# Design review of an antibody Fv against a KTSC domain-containing protein

The site on this KTSC domain-containing protein posed a mixed chemical problem. Aromatic and aliphatic side chains lay among charged and polar ones on a largely helical surface, so a binder had to cover the nonpolar patches without stranding their neighbours away from water or a hydrogen-bond partner. None of these antibodies was made or assayed; all structures and outcomes were computed.

Target sequence: MSIPEMVPVASSNVAEIGHDANTEVLFIRFNDGSLYTYKGVPVFEYEGLLSADSVGSYLHRNIKGNYPYERIG

Starting Fv: VH: EVQLVESGGGLVQPGGSLRLSCAASGFKNGRLFIHWVRQAPGKGLEWVAYIISIGPLTYYADSVKGRFTISADTSKNTAYLQMNSLRAEDTAVYYCARFSFWGSDSDGDPNISDYWGQGTLVTVSS VL: DIQMTQSPSSLSASVGDRVTITCRASQSIRRYLAWYQQKPGKAPKLLIYSASSLQSGVPSRFSGSRSGTDFTLTISSLQPEDFATYYCQQYRSYPWTFGQGTKVEIK

This is the structural model for those sequences.
């Protein structure tokens, strides 16, 4: 799996995020080093995460529960 | 107050070039999320391009790929649309816009706030 | 690309009428559909997002609904200030695409 450019974020739980527009896969690396993928995620969700006051809250409210996910690392 | 202001429109001959600017104010500095949307006289809206300044990530409509380049200068809070190889069908009012995705509704979808500039006219004619 | 087919292209109605505008997506966009109002000489204004969520400050006479890939904007009681052109737009994927627009004229 090709991991896109990951962007650091200021969060108590999330270290960095990335998105591949061609595959619509959102990548979330947590501070503990774990890496998750969320499938079928439109680019506007990635923009929302990048601009959110709280990345963790955005992830919880808008991403978890709406998109299938898998831990890959 | 949130504002977007376009500039750089004008009259240009077919095959020519023009650079549009979108100055953003009232947003948190350091990252830009700017769309360009155009509207030919008497016609509908057409999405043109989008930039996320981090990365950066850029997206284009097929009608402009290879001819238009979107870019950003975050130190000036300004996005640019470089338009090359202009054609008569590129004649339009060009809007820059931002769509902020925030919070969540009861269905788990973000709310949207839309911000638009006033538009700048580009006329491609002999 | 996802095509958005909007109808009608124009309509005339009286103040107080119920007005319905439809939009069909060429493939699934889930509920990632917006409706805009545009008055002459002005930028568009978002009315509805997520198919049915009313934007803040938009009168409650505006509503949106979805059935599969068919979307509807309804104005329950048309007012003189609703004279405008209305566009649907999908934001599921790039390129974002708009419907052709519906010009609403007051009789």
């Amino acid at each position: 799996m090709s991991i896109p450019e990951m962007v650091p974020v200021a969060s108590s739980n999330v270290a960095e995020i990335g998105h591949d527009a061609n595959t619509e896969v959102l990548f979330i690396r947590f501070n503990d080093g774990s890496l998750y993928t969320y499938k079928g995620v439109p680019v506007f969700e990635y923009e929302g995460l990048l601009s959110a006051d709280s990345v963790g809250s955005y992830l919880h409210r808008n991403i978890k529960g709406n998109y299938p996910y898998e831990r890959i690392g | 107050e949130v504002q977007l202001v376009e500039s750089g429109g004008g009259l240009v001959q077919p095959g020519g070039s023009l650079r549009l600017s979108c100055a953003a104010s009232g947003f948190k500095n350091g990252r830009l999320f700017i769309h360009w949307v155009r509207q030919a006289p008497g016609k509908g809206l057409e999405w043109v391009a989008y930039i996320i300044s981090i990365g950066p990530l850029t997206y284009y409509a097929d009608s402009v790929k290879g001819r238009f380049t979107i870019s950003a200068d975050t130190s000036k809070n300004t996005a640019y649309l470089q338009m090359n190889s202009l054609r008569a069908e590129d004649t339009a009012v060009y809007y820059c816009a931002r769509f902020s995705f925030w919070g969540s509704d009861s269905d788990g979808d973000p709310n949207i706030s839309d911000y638009w500039g006033q538009g700048t006219l580009v006329t491609v004619s002999s | 690309d996802i095509q958005m087919t909007q109808s009608p292209s124009s309509l005339s109605a009286s103040v107080g009428d119920r007005v319905t505008i439809t939009c069909r997506a060429s493939q699934s966009i889930r509920r990632y559909l917006a409706w805009y109002q545009q008055k002459p000489g002005k930028a568009p204004k978002l009315l509805i997002y997520s198919a049915s969520s009313l934007q803040s400050g938009v009168p409650s006479r505006f509503s949106g609904s979805r059935s599969g890939t068919d979307f509807t904007l309804t104005i329950s009681s048309l007012q003189p200030e609703d004279f405008a052109t209305y566009y649907c737009q999908q934001y599921r994927s790039y390129p974002w695409t708009f419907g052709q627009g519906t010009k609403v004229e007051i009789k």

Numbering ran sequentially along each chain, without an antibody scheme. Each mutant was made from and compared with the incumbent, the best design at that point.

1. The heavy-chain F33->Q, G103->Y mutant was predicted to be a far weaker binder than the starting design. F33, in CDR-H1, had rested against target E47 and L50, while the backbone of G103, in CDR-H3, had hydrogen-bonded to target N62. The mutant could not be placed reliably. Lost aromatic surface or a crowded loop could each have been responsible.

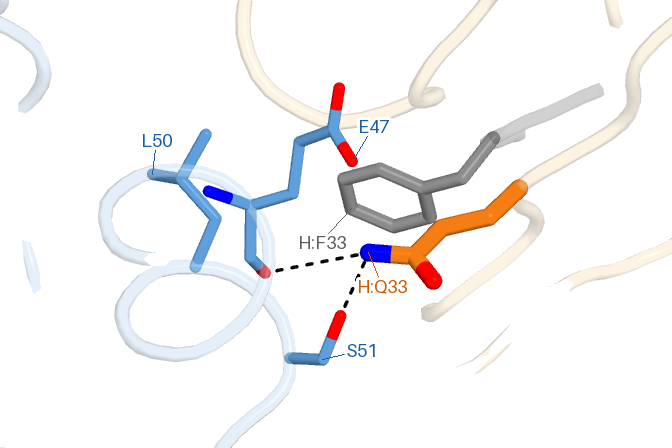
Heavy-chain F33->Q, with the old side chain gray, the new one orange, and target E47, L50 and S51 blue. Throughout, dashed lines are the polar contacts of just the one model drawn; only those that persist from model to model count as bonds in the text.

2. Predicted affinity following heavy-chain F101->P and G108->N turned out much lower. In CDR-H3, F101 had covered target F44 and E47, and the G108 backbone had hydrogen-bonded to target N66. No dependable pose emerged. Proline removed an aromatic ring, and both mutations may have restricted the loop's shape.

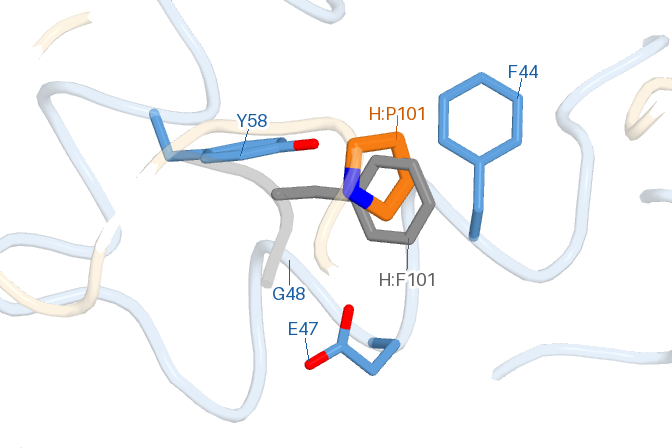
Heavy-chain F101->P, laid onto the earlier design's pose, with target F44, E47, G48 and Y58.

3. Affinity after light-chain Y32->W was predicted to be greatly reduced. The CDR-L1 tyrosine had touched target P42 and F44 and hydrogen-bonded to target Y67; tryptophan kept only the packing. The pose shifted, and although new contacts formed, heavy-chain R31 and F33 lost target L50, and heavy-chain I54 lost target V7. In this setting, the larger ring apparently unsettled distant parts of the interface.

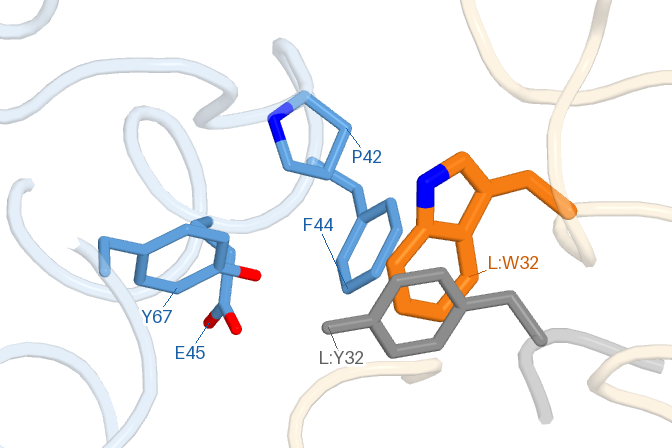
Light-chain Y32->W beside target P42, F44, E45 and Y67.

4. With light-chain Y94->F introduced, the computed verdict for binding was improvement, and this mutant became the incumbent. Either ring at this CDR-L3 position lay against target V43, so the contacts alone did not explain the gain. Plausibly, a hydroxyl was costly to bury beside a valine.

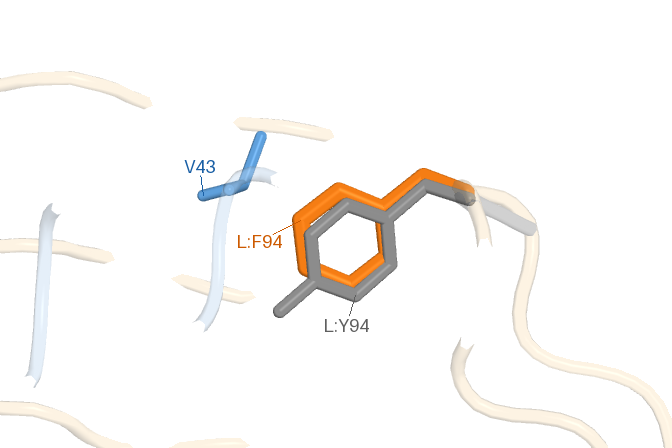
Light-chain Y94->F beside target V43.

5. Checked in silico, heavy-chain F33->N looked like a severe downgrade. The phenylalanine had spanned target E47, L50 and S51, and with asparagine the complex had no convincing arrangement. This single mutation suggested that a small amide could not replace the ring's broad nonpolar face, consistent with mutant 1.

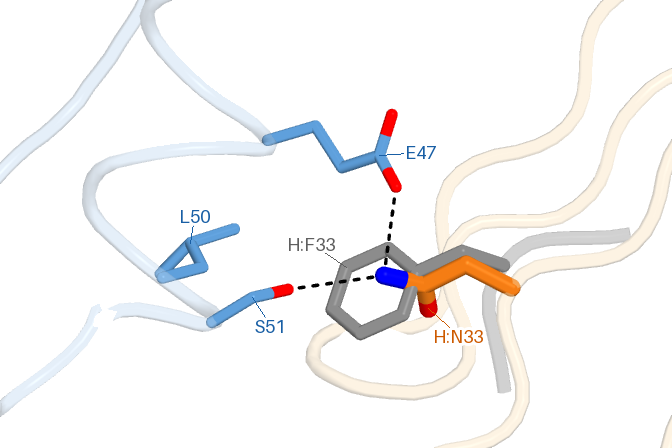
Heavy-chain F33->N with target E47, L50 and S51.

6. The mutant combining heavy-chain I52->L and light-chain Y32->W was predicted to bind about as well as the incumbent, which stayed. In CDR-H2, leucine settled against target Y46 and L50, which isoleucine had only grazed. Tryptophan retained target F44 but gave up P42 and the bond to Y67. Heavy-chain W102 gained target E47 and G48 as its loop neighbours lost contacts with target R61 and N62. Gains and losses may have cancelled.

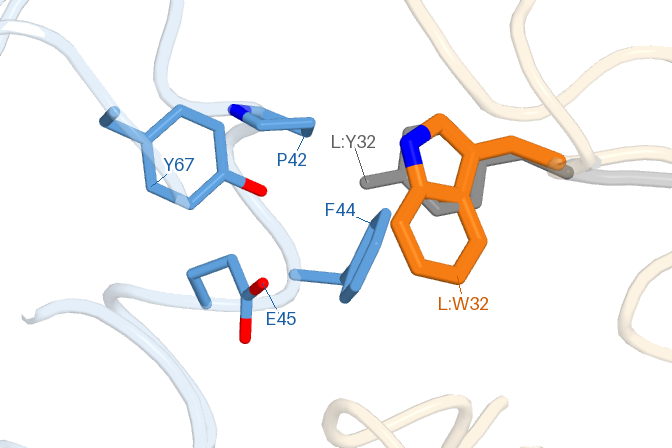
Light-chain Y32->W with target P42, F44, E45 and Y67.

7. Modelled affinity following heavy-chain Y50->T and I54->M, both in CDR-H2, came out lower. Y50 had hydrogen-bonded to target E47, whereas threonine made no lasting contact, and heavy-chain H35 picked up a bond to that glutamate. Methionine kept target V7 and added L50. Losing the tyrosine's reach seemed the likelier cost, though neither mutation was tried alone.

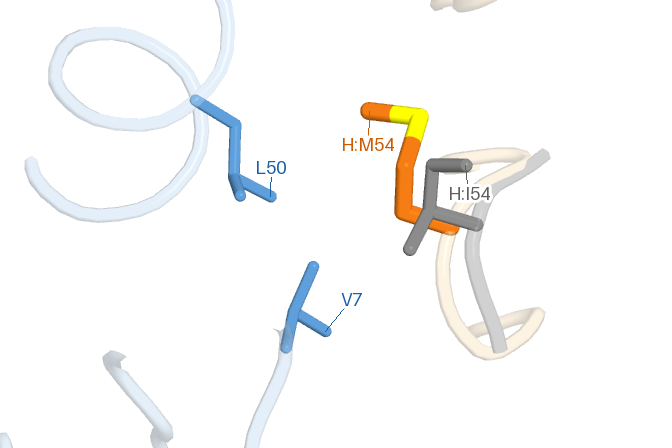
Heavy-chain I54->M beside target V7 and L50.

8. After heavy-chain F99->H and light-chain Y91->S, predicted affinity fell sharply. F99, in CDR-H3, had only brushed target E47, while Y91, in CDR-L3, had leaned on target F44. With no trustworthy pose, the cause remained uncertain. Serine probably left F44 less covered, and histidine may have disturbed the antibody's own packing.

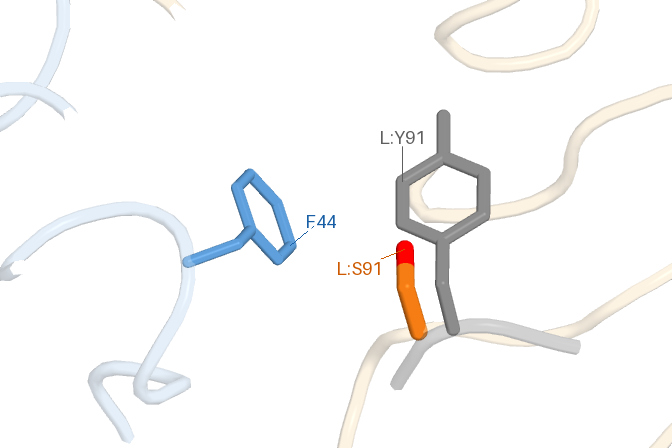
Light-chain Y91->S with target F44.

9. For heavy-chain Y59->H with G108->Y, the computed verdict was severe impairment of binding. Y59, in CDR-H2, had covered target A21 and V43, and the G108 backbone had bonded to target N66. The mutant found no well-defined position. Histidine may have been too small or polar for that patch, or tyrosine too bulky for the loop.

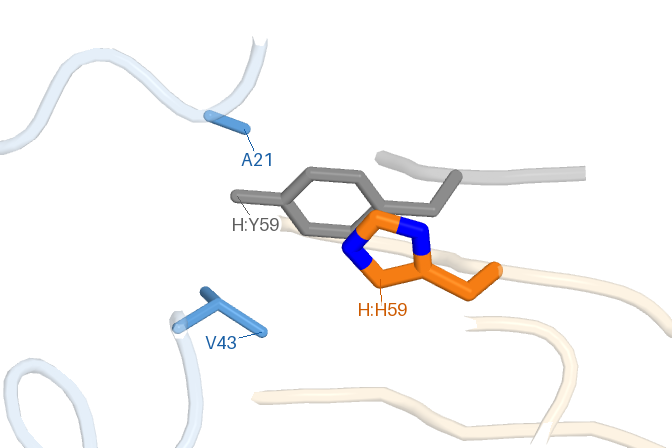
Heavy-chain Y59->H with target A21 and V43.

10. In silico, heavy-chain L57->Q with light-chain F94->L looked like an upgrade, and both were carried forward. In CDR-H2, glutamine replaced leucine's nonpolar contact with target Y46 by a hydrogen bond. Light-chain L94 still met target V43, suggesting that a ring was unnecessary there. Heavy-chain I52 also closed onto target Y46, and heavy-chain I54 onto target L50. Neither mutation could be credited alone.

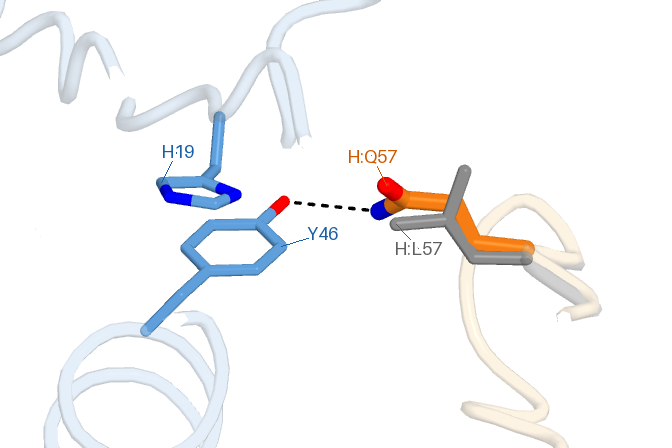
Heavy-chain L57->Q beside target H19 and Y46.

11. The heavy-chain Q57->I, P110->V mutant was about level with the incumbent in predicted binding and was not kept. Isoleucine traded the hydrogen bond to target Y46 for packing. In CDR-H3, valine kept proline's contacts with target F44 and N62 but not Y58. Heavy-chain Y50 and F101 also let go of target E47. The contacts did not show why these losses cost so little.

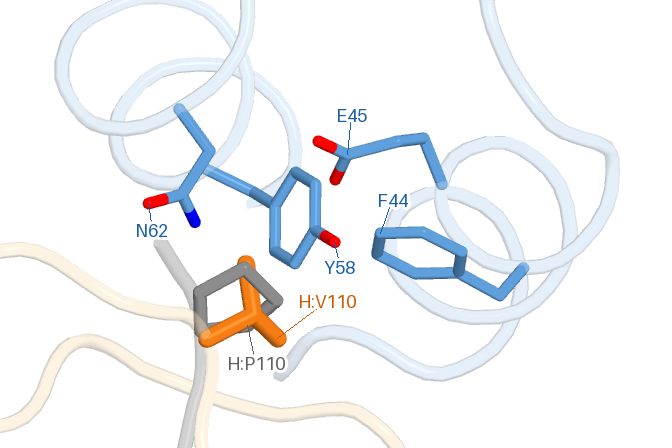
Heavy-chain P110->V with target F44, E45, Y58 and N62.

12. Predicted affinity following light-chain Y32->W and R92->Q turned out higher, making this mutant the incumbent. Tryptophan held target F44 while losing P42 and the bond to Y67. In CDR-L3, arginine had formed a salt bridge with target E24 and touched P42; glutamine instead hydrogen-bonded to target E24 and the G40 backbone. Heavy-chain Q57 reached the target H19 backbone and heavy-chain W102 gained target E47 and G48, though some other packing lapsed. Since Y32->W alone had fared badly in an earlier background, its effect probably depended on its neighbours.

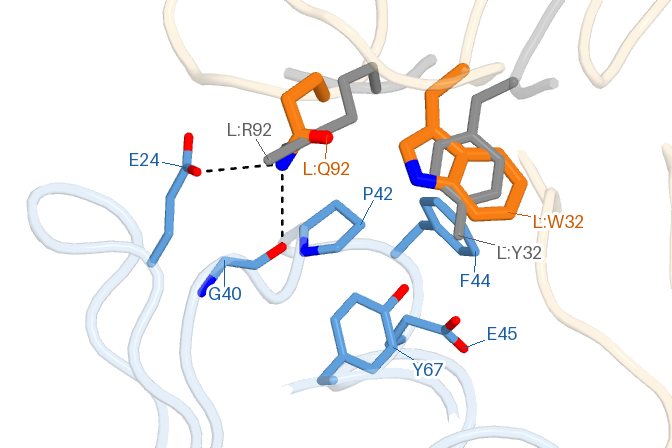
Light-chain Y32->W and R92->Q with target E24, G40, P42, F44, E45 and Y67.

13. Affinity after heavy-chain F33->Y and light-chain W32->L was computed to be drastically reduced. The Fv shifted: heavy-chain residue 33 left target E47 and L50 for N66, and light-chain residue 32 left target F44 for Y69. Bonds to the target backbone at L50 and H19 disappeared. Either the added hydroxyl or the missing indole could have undermined the earlier fit.

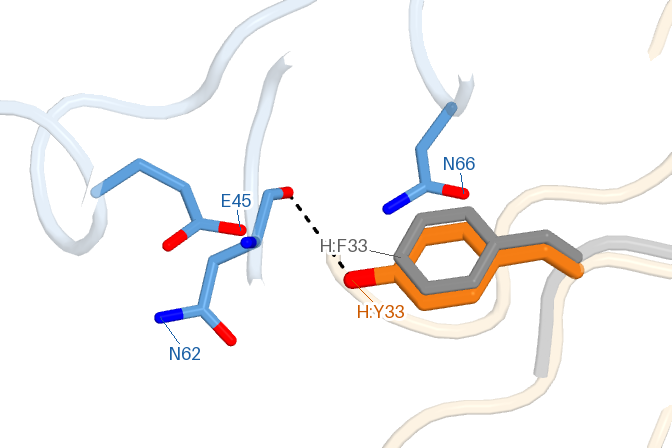
Heavy-chain F33->Y, with the old binder laid onto the new pose, beside target E45, N62 and N66.

14. With heavy-chain Q57->I and light-chain Q92->R introduced, the predicted verdict for binding was impairment. Isoleucine lay against target Y46 but could not keep glutamine's bond to the target H19 backbone. Arginine kept the bond to target G40 and restored the E24 salt bridge and P42 contact. Heavy-chain R98 gained a salt bridge with target E47, while heavy-chain F101 and W102 lost target F44 and Y58, respectively. Added charge pairs apparently did not repay the lost backbone bond and aromatic packing.

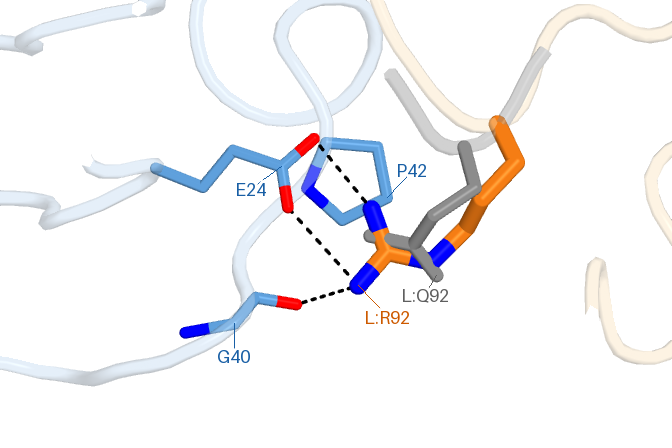
Light-chain Q92->R beside target E24, G40 and P42.

15. Checked computationally, light-chain S93->T looked like a wash, and serine stayed. Both hydroxyls at this CDR-L3 position hydrogen-bonded to target E24. Threonine also packed against that glutamate, with no evident benefit from its extra methyl group.

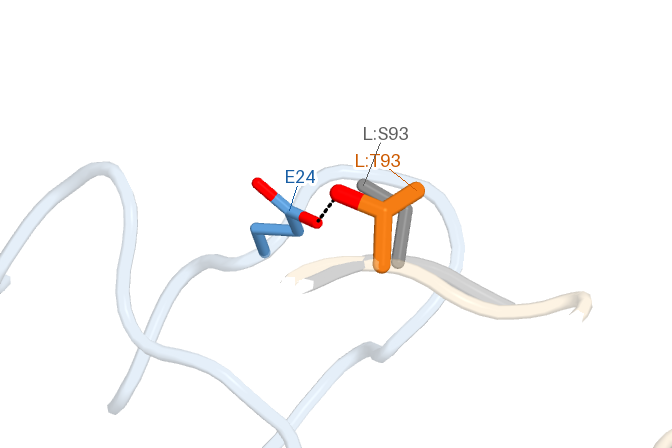
Light-chain S93->T beside target E24.

16. The heavy-chain I52->V mutant was modelled as a weaker binder than the incumbent. Isoleucine had pressed against target Y46, whereas valine merely skimmed target L50. Heavy-chain W102 also lost target E47, G48 and S51. Despite new contacts with target N22 and N62 elsewhere, the shorter side chain seemed to loosen the fit along the helix.

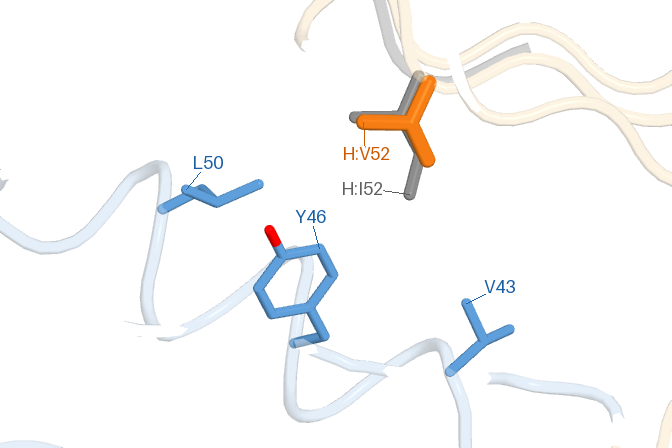
Heavy-chain I52->V with target V43, Y46 and L50.

17. Predicted affinity following heavy-chain D107->Y was essentially unchanged, and the incumbent stood. The CDR-H3 aspartate had formed a salt bridge with target R61, which tyrosine scarcely reached. That bridge perhaps contributed little net energy, as is common where water competes for charges.

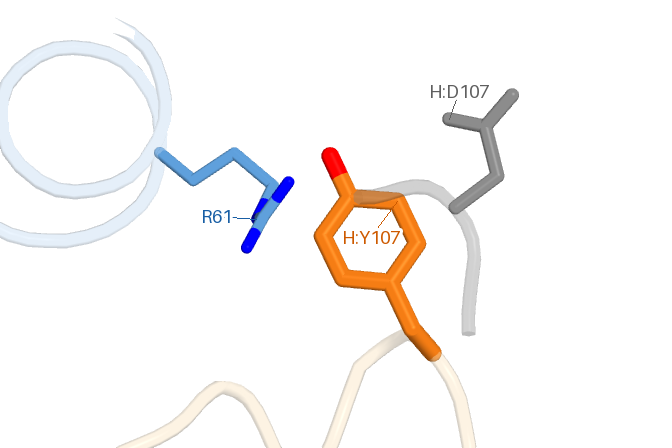
Heavy-chain D107->Y, with the old binder laid onto the new pose, beside target R61.

The best design overall was mutant 12, carrying heavy-chain L57->Q and light-chain Y32->W, R92->Q and Y94->L relative to the start. It was predicted to bind far better than the starting Fv, and its interface was modelled with confidence.

Final Fv: VH: EVQLVESGGGLVQPGGSLRLSCAASGFKNGRLFIHWVRQAPGKGLEWVAYIISIGPQTYYADSVKGRFTISADTSKNTAYLQMNSLRAEDTAVYYCARFSFWGSDSDGDPNISDYWGQGTLVTVSS VL: DIQMTQSPSSLSASVGDRVTITCRASQSIRRWLAWYQQKPGKAPKLLIYSASSLQSGVPSRFSGSRSGTDFTLTISSLQPEDFATYYCQQYQSLPWTFGQGTKVEIK

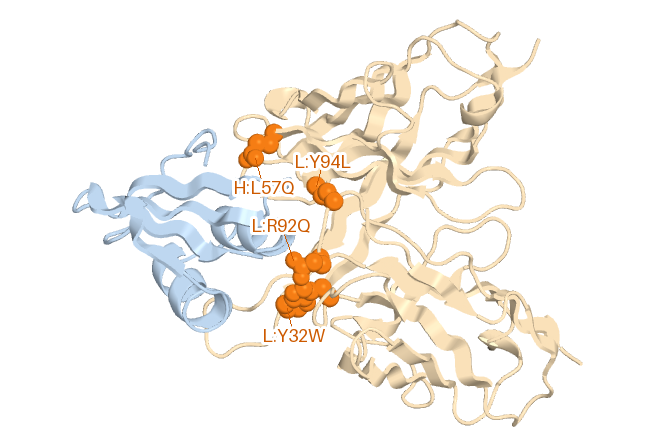
The final complex, with the target pale blue, the binder pale orange, and side chains that differ from the start as orange spheres.

The predictions favored aromatic cover over the target helix from V43 to S51. Heavy-chain F33 lay on target E47 and L50, and every mutant that replaced it fared far worse, although only asparagine was tried alone. Heavy-chain F101 and W102 and light-chain W32 and Y91 surrounded target F44. Heavy-chain position 52 appeared to need more nonpolar reach than valine to meet target Y46, while light-chain position 94 suited phenylalanine or leucine against target V43.

Around that core, the predictions favored neutral hydrogen-bonding groups: heavy-chain Y50 for target E47, heavy-chain Q57 for the target H19 backbone, light-chain Q92 for target E24 and G40, and serine or threonine at light-chain position 93. Light-chain W32 was part of a gain only alongside Q92. The predictions argued against trading core rings for small or polar residues, and against assuming that a salt bridge would strengthen binding. They also suggested caution with heavy-chain G103 and G108, whose replacements appeared only in poorly faring double mutants.